# Changing a nanobody against a DUF7793 domain-containing protein

The starting design is a 122-residue nanobody that sits against helices and loops of a DUF7793 domain-containing protein from Zunongwangia, using its framework as well as its CDR loops. Nothing here was assayed: structures and effects on binding alike are a model's predictions.

Target: MSIRDGILYITYKPIPELDLRAAKKIVAGRLIFQRHQSYPILCRIQHLKNISDQALDHFATKGSLMTSAVAILTNNDYDQSLALLFRDVHHPQVPVKLFKSELNALAFLQDYK

Starting design: QVQLQESGGGSVQPGGSLTLSCAASGYTYIVELNGWFRQAPGKENEGVAAIYGRGGRATYADSVKGRFTISRDNAKDTVYLRMNSLKPEDTAIYYCASLVIDSRTNEGSLYWGQGTQVTVSS

Predicted starting complex, target first:
Amino acid sequence: MSIRDGILYITYKPIPELDLRAAKKIVAGRLIFQRHQSYPILCRIQHLKNISDQALDHFATKGSLMTSAVAILTNNDYDQSLALLFRDVHHPQVPVKLFKSELNALAFLQDYK
Amino acid sequence: QVQLQESGGGSVQPGGSLTLSCAASGYTYIVELNGWFRQAPGKENEGVAAIYGRGGRATYADSVKGRFTISRDNAKDTVYLRMNSLKPEDTAIYYCASLVIDSRTNEGSLYWGQGTQVTVSS
Repeated sequence: MSIRDGILYITYKPIPELDLRAAKKIVAGRLIFQRHQSYPILCRIQHLKNISDQALDHFATKGSLMTSAVAILTNNDYDQSLALLFRDVHHPQVPVKLFKSELNALAFLQDYK
Repeated sequence: QVQLQESGGGSVQPGGSLTLSCAASGYTYIVELNGWFRQAPGKENEGVAAIYGRGGRATYADSVKGRFTISRDNAKDTVYLRMNSLKPEDTAIYYCASLVIDSRTNEGSLYWGQGTQVTVSS
């Protein structure tokens, strides 16, 4: 995780399983890192597998805390399909948009700084 | 490898019902989830419903919750979308998708159907 120009950058690297326990740790760690500041988030997803529906629900609910908007950056159709389901059927509490271009993702996030 | 075939689309009046089917063919894999997506003319693709693993938990877009039901018949390798109380705004091409894990390679793969048209008009 890093913050640059008022945007929080997160990369999700391949892991064997993204279950509810892992999702809780990820969100808790982000909230600690942000402490007193809400950010728009650039979320880069790389090769997610074995993600549970409970993990997606956790990201949509508690994962929206201290977040003004989320840009999801994917480079394959598998991860894009998961991101569409996250946006459309897990009901995140903030604006979420999908991108294949980092430049376009950053342009979207500028409105939420 | 895996092929998905949608069926059950068509034209119906507002308030009507349709059931879409998505039959898988090929060899059997561990299914991570099945999803239905739709795309209306001039609009972005959107998720409609998903059903997860063997636990069978279903999730829905707000616009269809209470009207649509996703289900899976594991014996037939077929996913269904029962659509009740259809509205003109449900008009779209509906696509099914399977996100699977290949048990031999442990690789995730995505398979799409060709789509089936649903039209809701007076």

Residues are numbered sequentially, not by an antibody scheme. The binder's L33, F37 and A50 gather around target L85, CDR2 faces target D53 and H90, and CDR3 lies along the target helix bearing Y78. Each candidate is made from, and compared with, the working design, the best so far.

## E107K

Is the E107K candidate predicted to retain less affinity than the working design? No, about the same. In CDR3, glutamate and lysine alike only graze target K49, which may be why reversing the charge matters little.

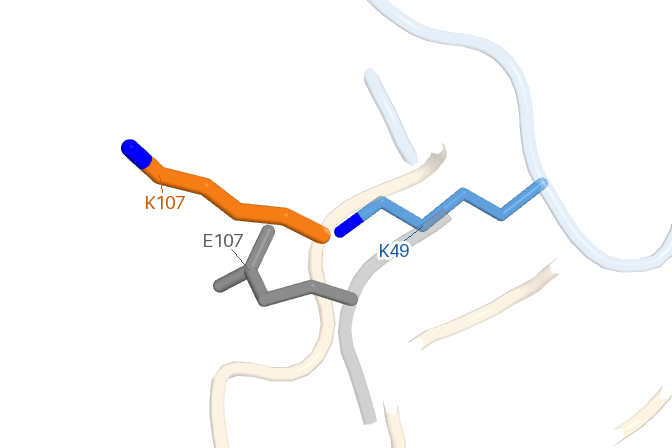
E107K near target K49, with the old side chain gray, the new one orange and target residues blue. These views use one predicted model apiece and draw its polar contacts as dashes; the text follows the consensus of the predictions, so the two can differ.

## Y52K

Is Y52K expected to keep, gain or lose binding? It is likely to lose a great deal. This CDR2 tyrosine rests against target D53, L56 and H90 and hydrogen-bonds to H90. With lysine, the model cannot place the binder reliably, suggesting that a flexible, charged chain is a poor substitute for the ring.

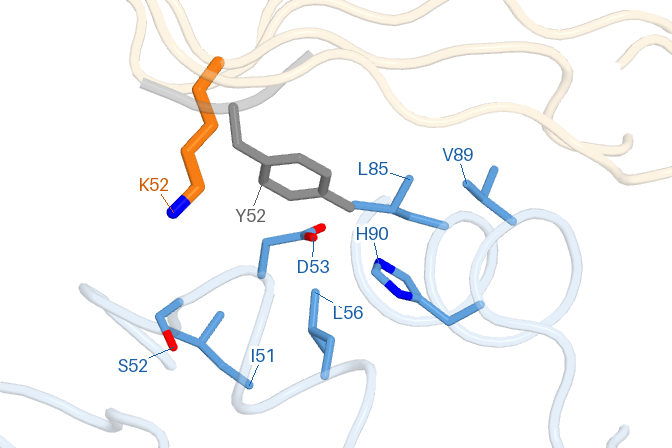
Y52K among target residues including D53, L56 and H90.

## E107Q

Does E107Q leave the predicted affinity intact? Yes. Neutral glutamine gives up glutamate's glancing contact with target K49, so this design apparently depends little on that contact.

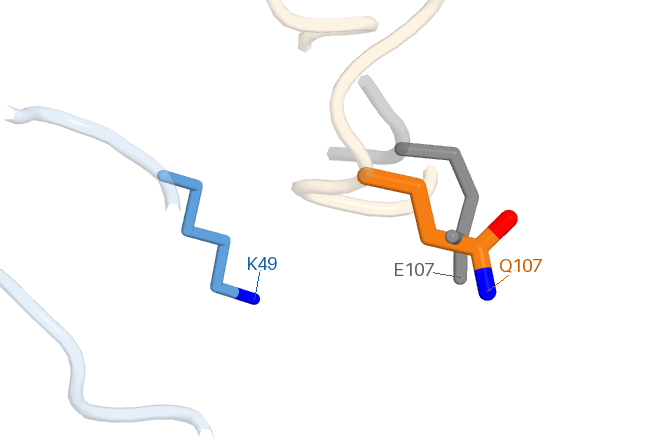
E107Q near target K49.

## R57E

Is there any predicted binding benefit from R57E? None; it is a major liability. The CDR2 arginine forms salt bridges with target D53 and D57. Glutamate leaves the binder without a dependable pose, plausibly because attraction to this acidic patch becomes repulsion.

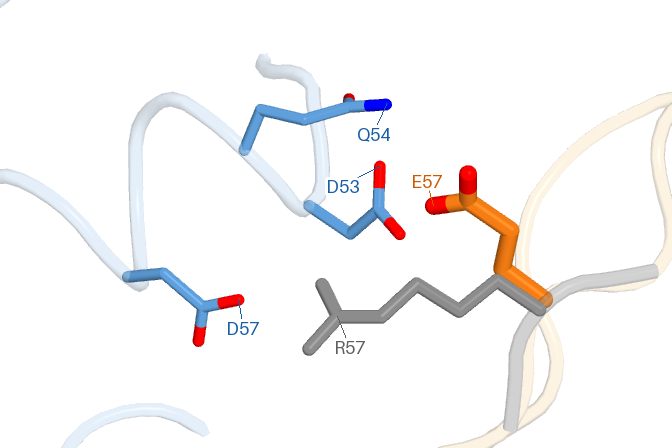
R57E laid onto the earlier pose, with target D53, Q54 and D57.

## L110W

Is the L110W candidate modelled as a stronger or weaker binder? Neither; it is about on par. The CDR3 leucine touches target D77, Y78 and S81. Tryptophan trades D77 for L82 and hydrogen-bonds to the Y78 backbone. Meanwhile, binder E32, F37 and L99 lose contacts with target I51, S81 and L82, respectively, perhaps cancelling the gains.

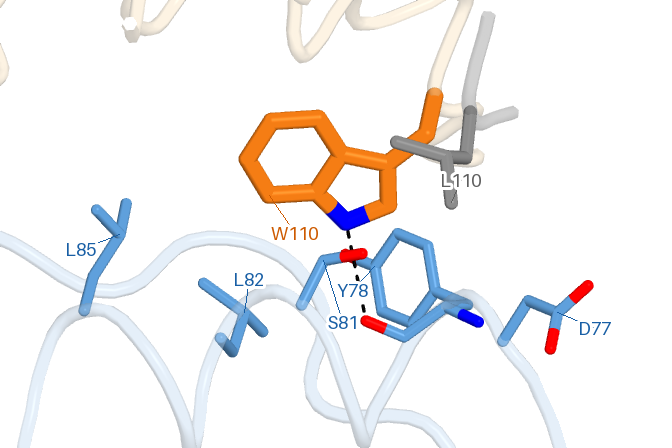
L110W beside target D77, Y78, S81, L82 and L85.

## Y52L

What does Y52L do to the predicted affinity? It lowers it sharply, and no trustworthy pose emerges. Leucine is hydrophobic but lacks tyrosine's flat ring and hydroxyl, so greasiness alone seems insufficient beside target L56 and H90.

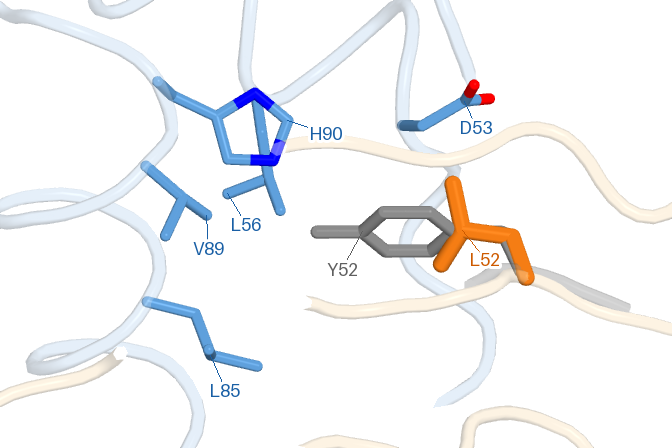
Y52L laid onto the earlier pose, with target residues including D53, L56 and H90.

## L99A

Is the L99A candidate predicted to retain less affinity? Yes, far less. This CDR3 leucine nestles against target Y78 and L82. Alanine probably leaves that hydrophobic surface uncovered, though its pose is too uncertain to show this.

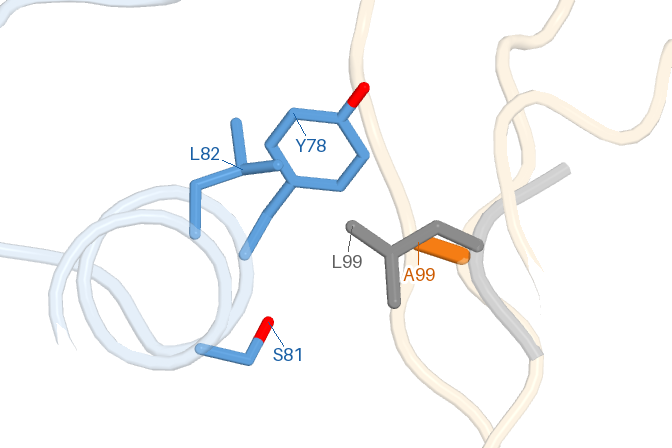
L99A beside target Y78, S81 and L82.

## L110V

Should we expect L110V to keep, gain or lose binding? It is likely to gain. Valine keeps leucine's contacts with target D77 and Y78 but releases S81. Binder L99 now reaches S81, and binder I101 meets target Y78, so the shorter side chain may let CDR3 settle against the helix. The gain comes despite binder R57 losing its salt bridge to target D57. L110V enters the working design.

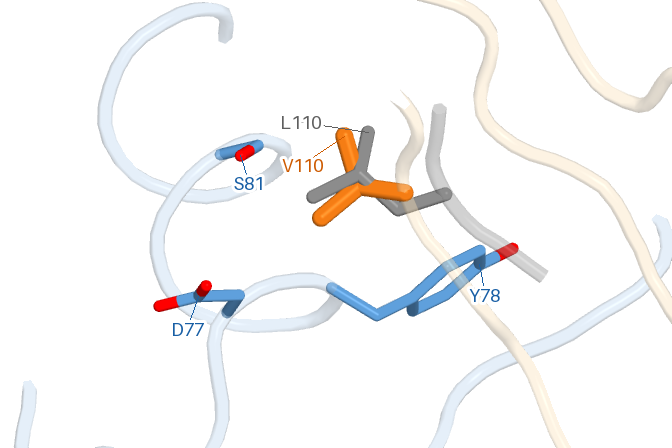
L110V beside target D77, Y78 and S81.

## N106K

Does N106K leave the predicted affinity intact? In fact, it increases it. The CDR3 asparagine hydrogen-bonds to target K49, while lysine bonds through its backbone and also lies against K49. Elsewhere, binder E32 gains a hydrogen bond to target Y78, and binder R57 recovers target D57. These additions may outweigh bringing like charges together. N106K is kept.

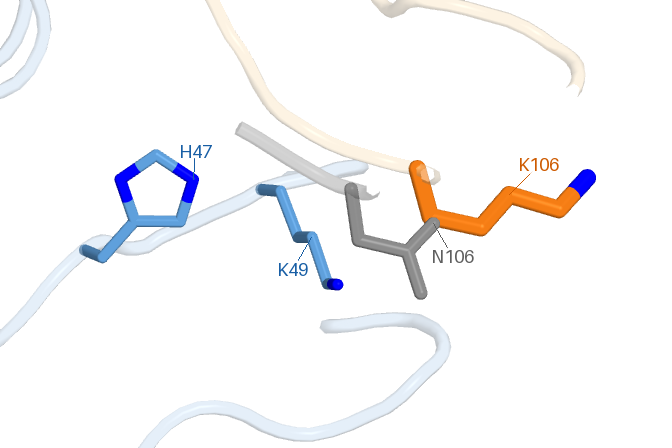
N106K near target H47 and K49.

## S109V

Does S109V bring any predicted binding benefit? No benefit, no harm. Serine and valine both merely brush target Y78 from CDR3, probably too lightly for added hydrophobicity to count.

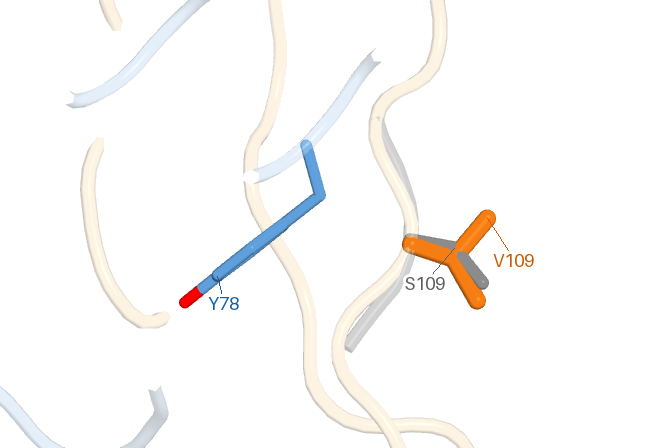
S109V near target Y78.

## Y52F

Is the Y52F candidate predicted to bind more strongly or more weakly? More weakly. Phenylalanine preserves the contacts with target D53, L56 and H90 but cannot hydrogen-bond to H90. The loss is milder than those seen earlier with lysine or leucine, suggesting that ring and hydroxyl each contribute.

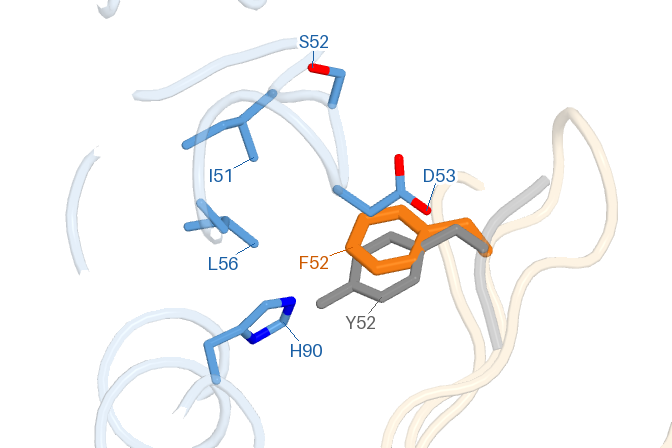
Y52F among target residues including D53, L56 and H90.

## E32Y

What does E32Y do to the modelled affinity? It raises it. The CDR1 glutamate hydrogen-bonds to target Y78 and the backbone of N50 and I51. Tyrosine keeps only the I51 bond, but presses against I51, Y78 and L82. Covering this largely hydrophobic patch seems worth more than the lost polar contacts, which include binder K106's backbone bond to target K49. E32Y joins the working design.

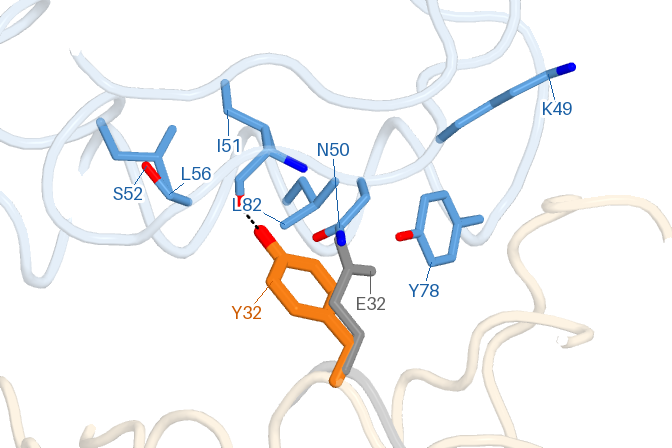
E32Y among target residues including N50, I51, Y78 and L82.

## G55S

Is the G55S candidate expected to retain less affinity? No, about the same. This CDR2 glycine has no lasting target contact, whereas serine hydrogen-bonds to target D53. Binder I101 also gains target N50, while binder L99 loses target L82. The exchange may simply balance out.

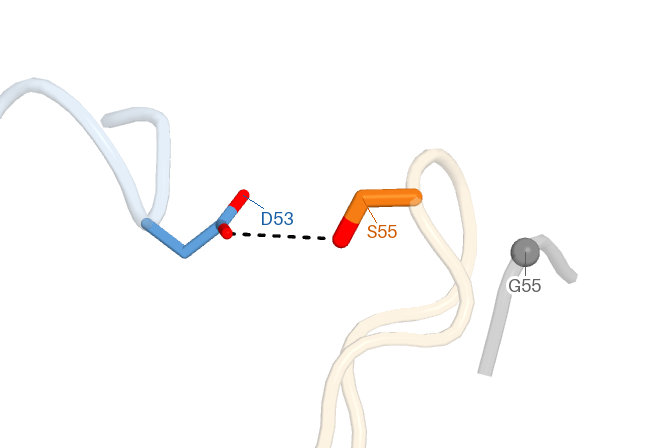
G55S near target D53.

## Y52D

Is Y52D predicted to keep, gain or lose binding? It is likely to lose heavily. Aspartate sustains none of tyrosine's contacts with target D53, L56 and H90, and binder L33 loses target L85. The short, acidic side chain probably underfills the site and may repel D53.

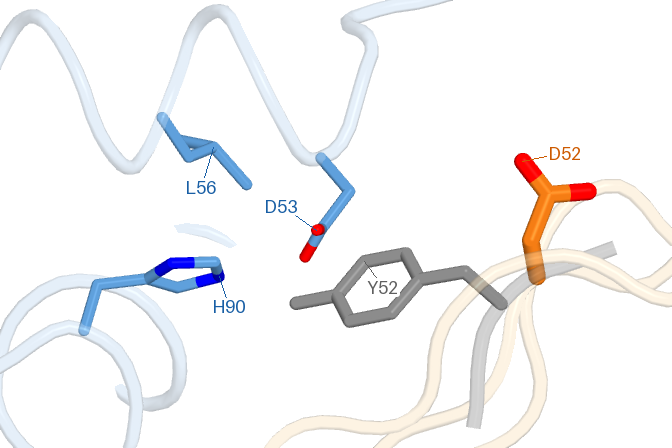
Y52D beside target D53, L56 and H90.

## L99F

Does L99F leave the computed affinity intact? Yes. Phenylalanine keeps leucine's contacts with target Y78, S81 and L82 and adds L85. Binder Y32 shifts its hydrogen bond from target I51 to Y78 and loses L82, while binder I101 and W112 gain contacts with target N50 and D77, respectively. The extra bulk appears to rearrange the interface without net gain.

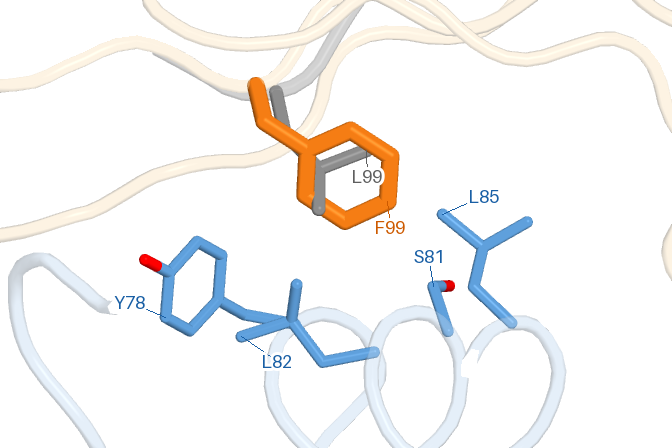
L99F beside target Y78, S81, L82 and L85.

## L99A

Is any binding benefit predicted from L99A in the current working design? None; it remains a severe liability. Of leucine's target partners Y78, S81 and L82, alanine reaches only Y78. Binder Y32 gains a hydrogen bond to Y78 but loses target I51 and L82, suggesting that leucine also supports the neighboring ring.

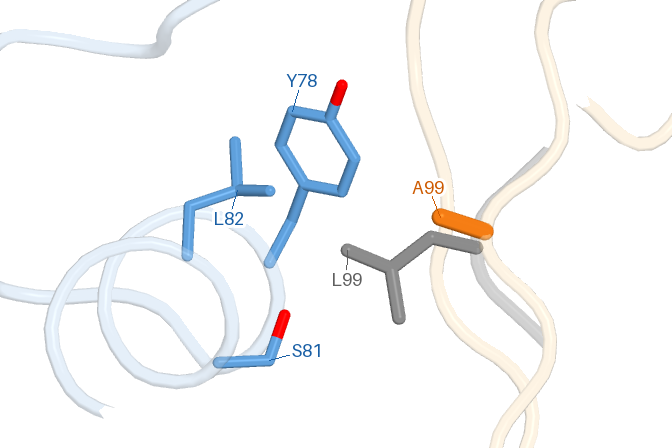
L99A beside target Y78, S81 and L82.

## The resulting design

The best design carries E32Y/N106K/L110V. Its predicted binding is far better than the starting design's, and its interface is modelled with confidence.

Final design: QVQLQESGGGSVQPGGSLTLSCAASGYTYIVYLNGWFRQAPGKENEGVAAIYGRGGRATYADSVKGRFTISRDNAKDTVYLRMNSLKPEDTAIYYCASLVIDSRTKEGSVYWGQGTQVTVSS

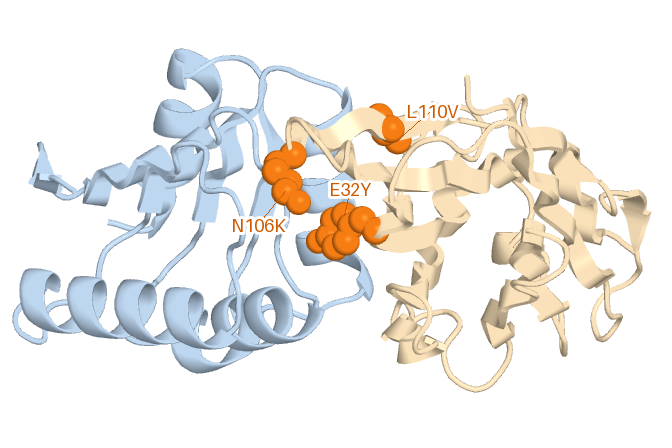
The whole final complex, with the target pale blue, the binder pale orange and the changed side chains as orange spheres.

## What this target wants

The predictions favor hydrophobic coverage around target I51, Y78 and L82: tyrosine at binder position 32, leucine or phenylalanine at 99, and compact valine at 110. On CDR2, they favor tyrosine at 52, with ring and hydroxyl engaging target H90, and arginine at 57, paired with target D53. Lysine is favored over asparagine at binder 106, although its contacts with target K49 do not persist in the final model.

Binder L33, F37 and A50 still surround target L85, and the framework keeps polar links to target R87, D88 and H91, but these positions are untested. The changes tried at binder 55, 107 and 109 make little predicted difference, though E107 engages target H47 and K49 in the final model, so its earlier tolerance may not hold.

The predictions argue against alanine at binder 99, a negative charge at 57, and replacing Y52, even with phenylalanine.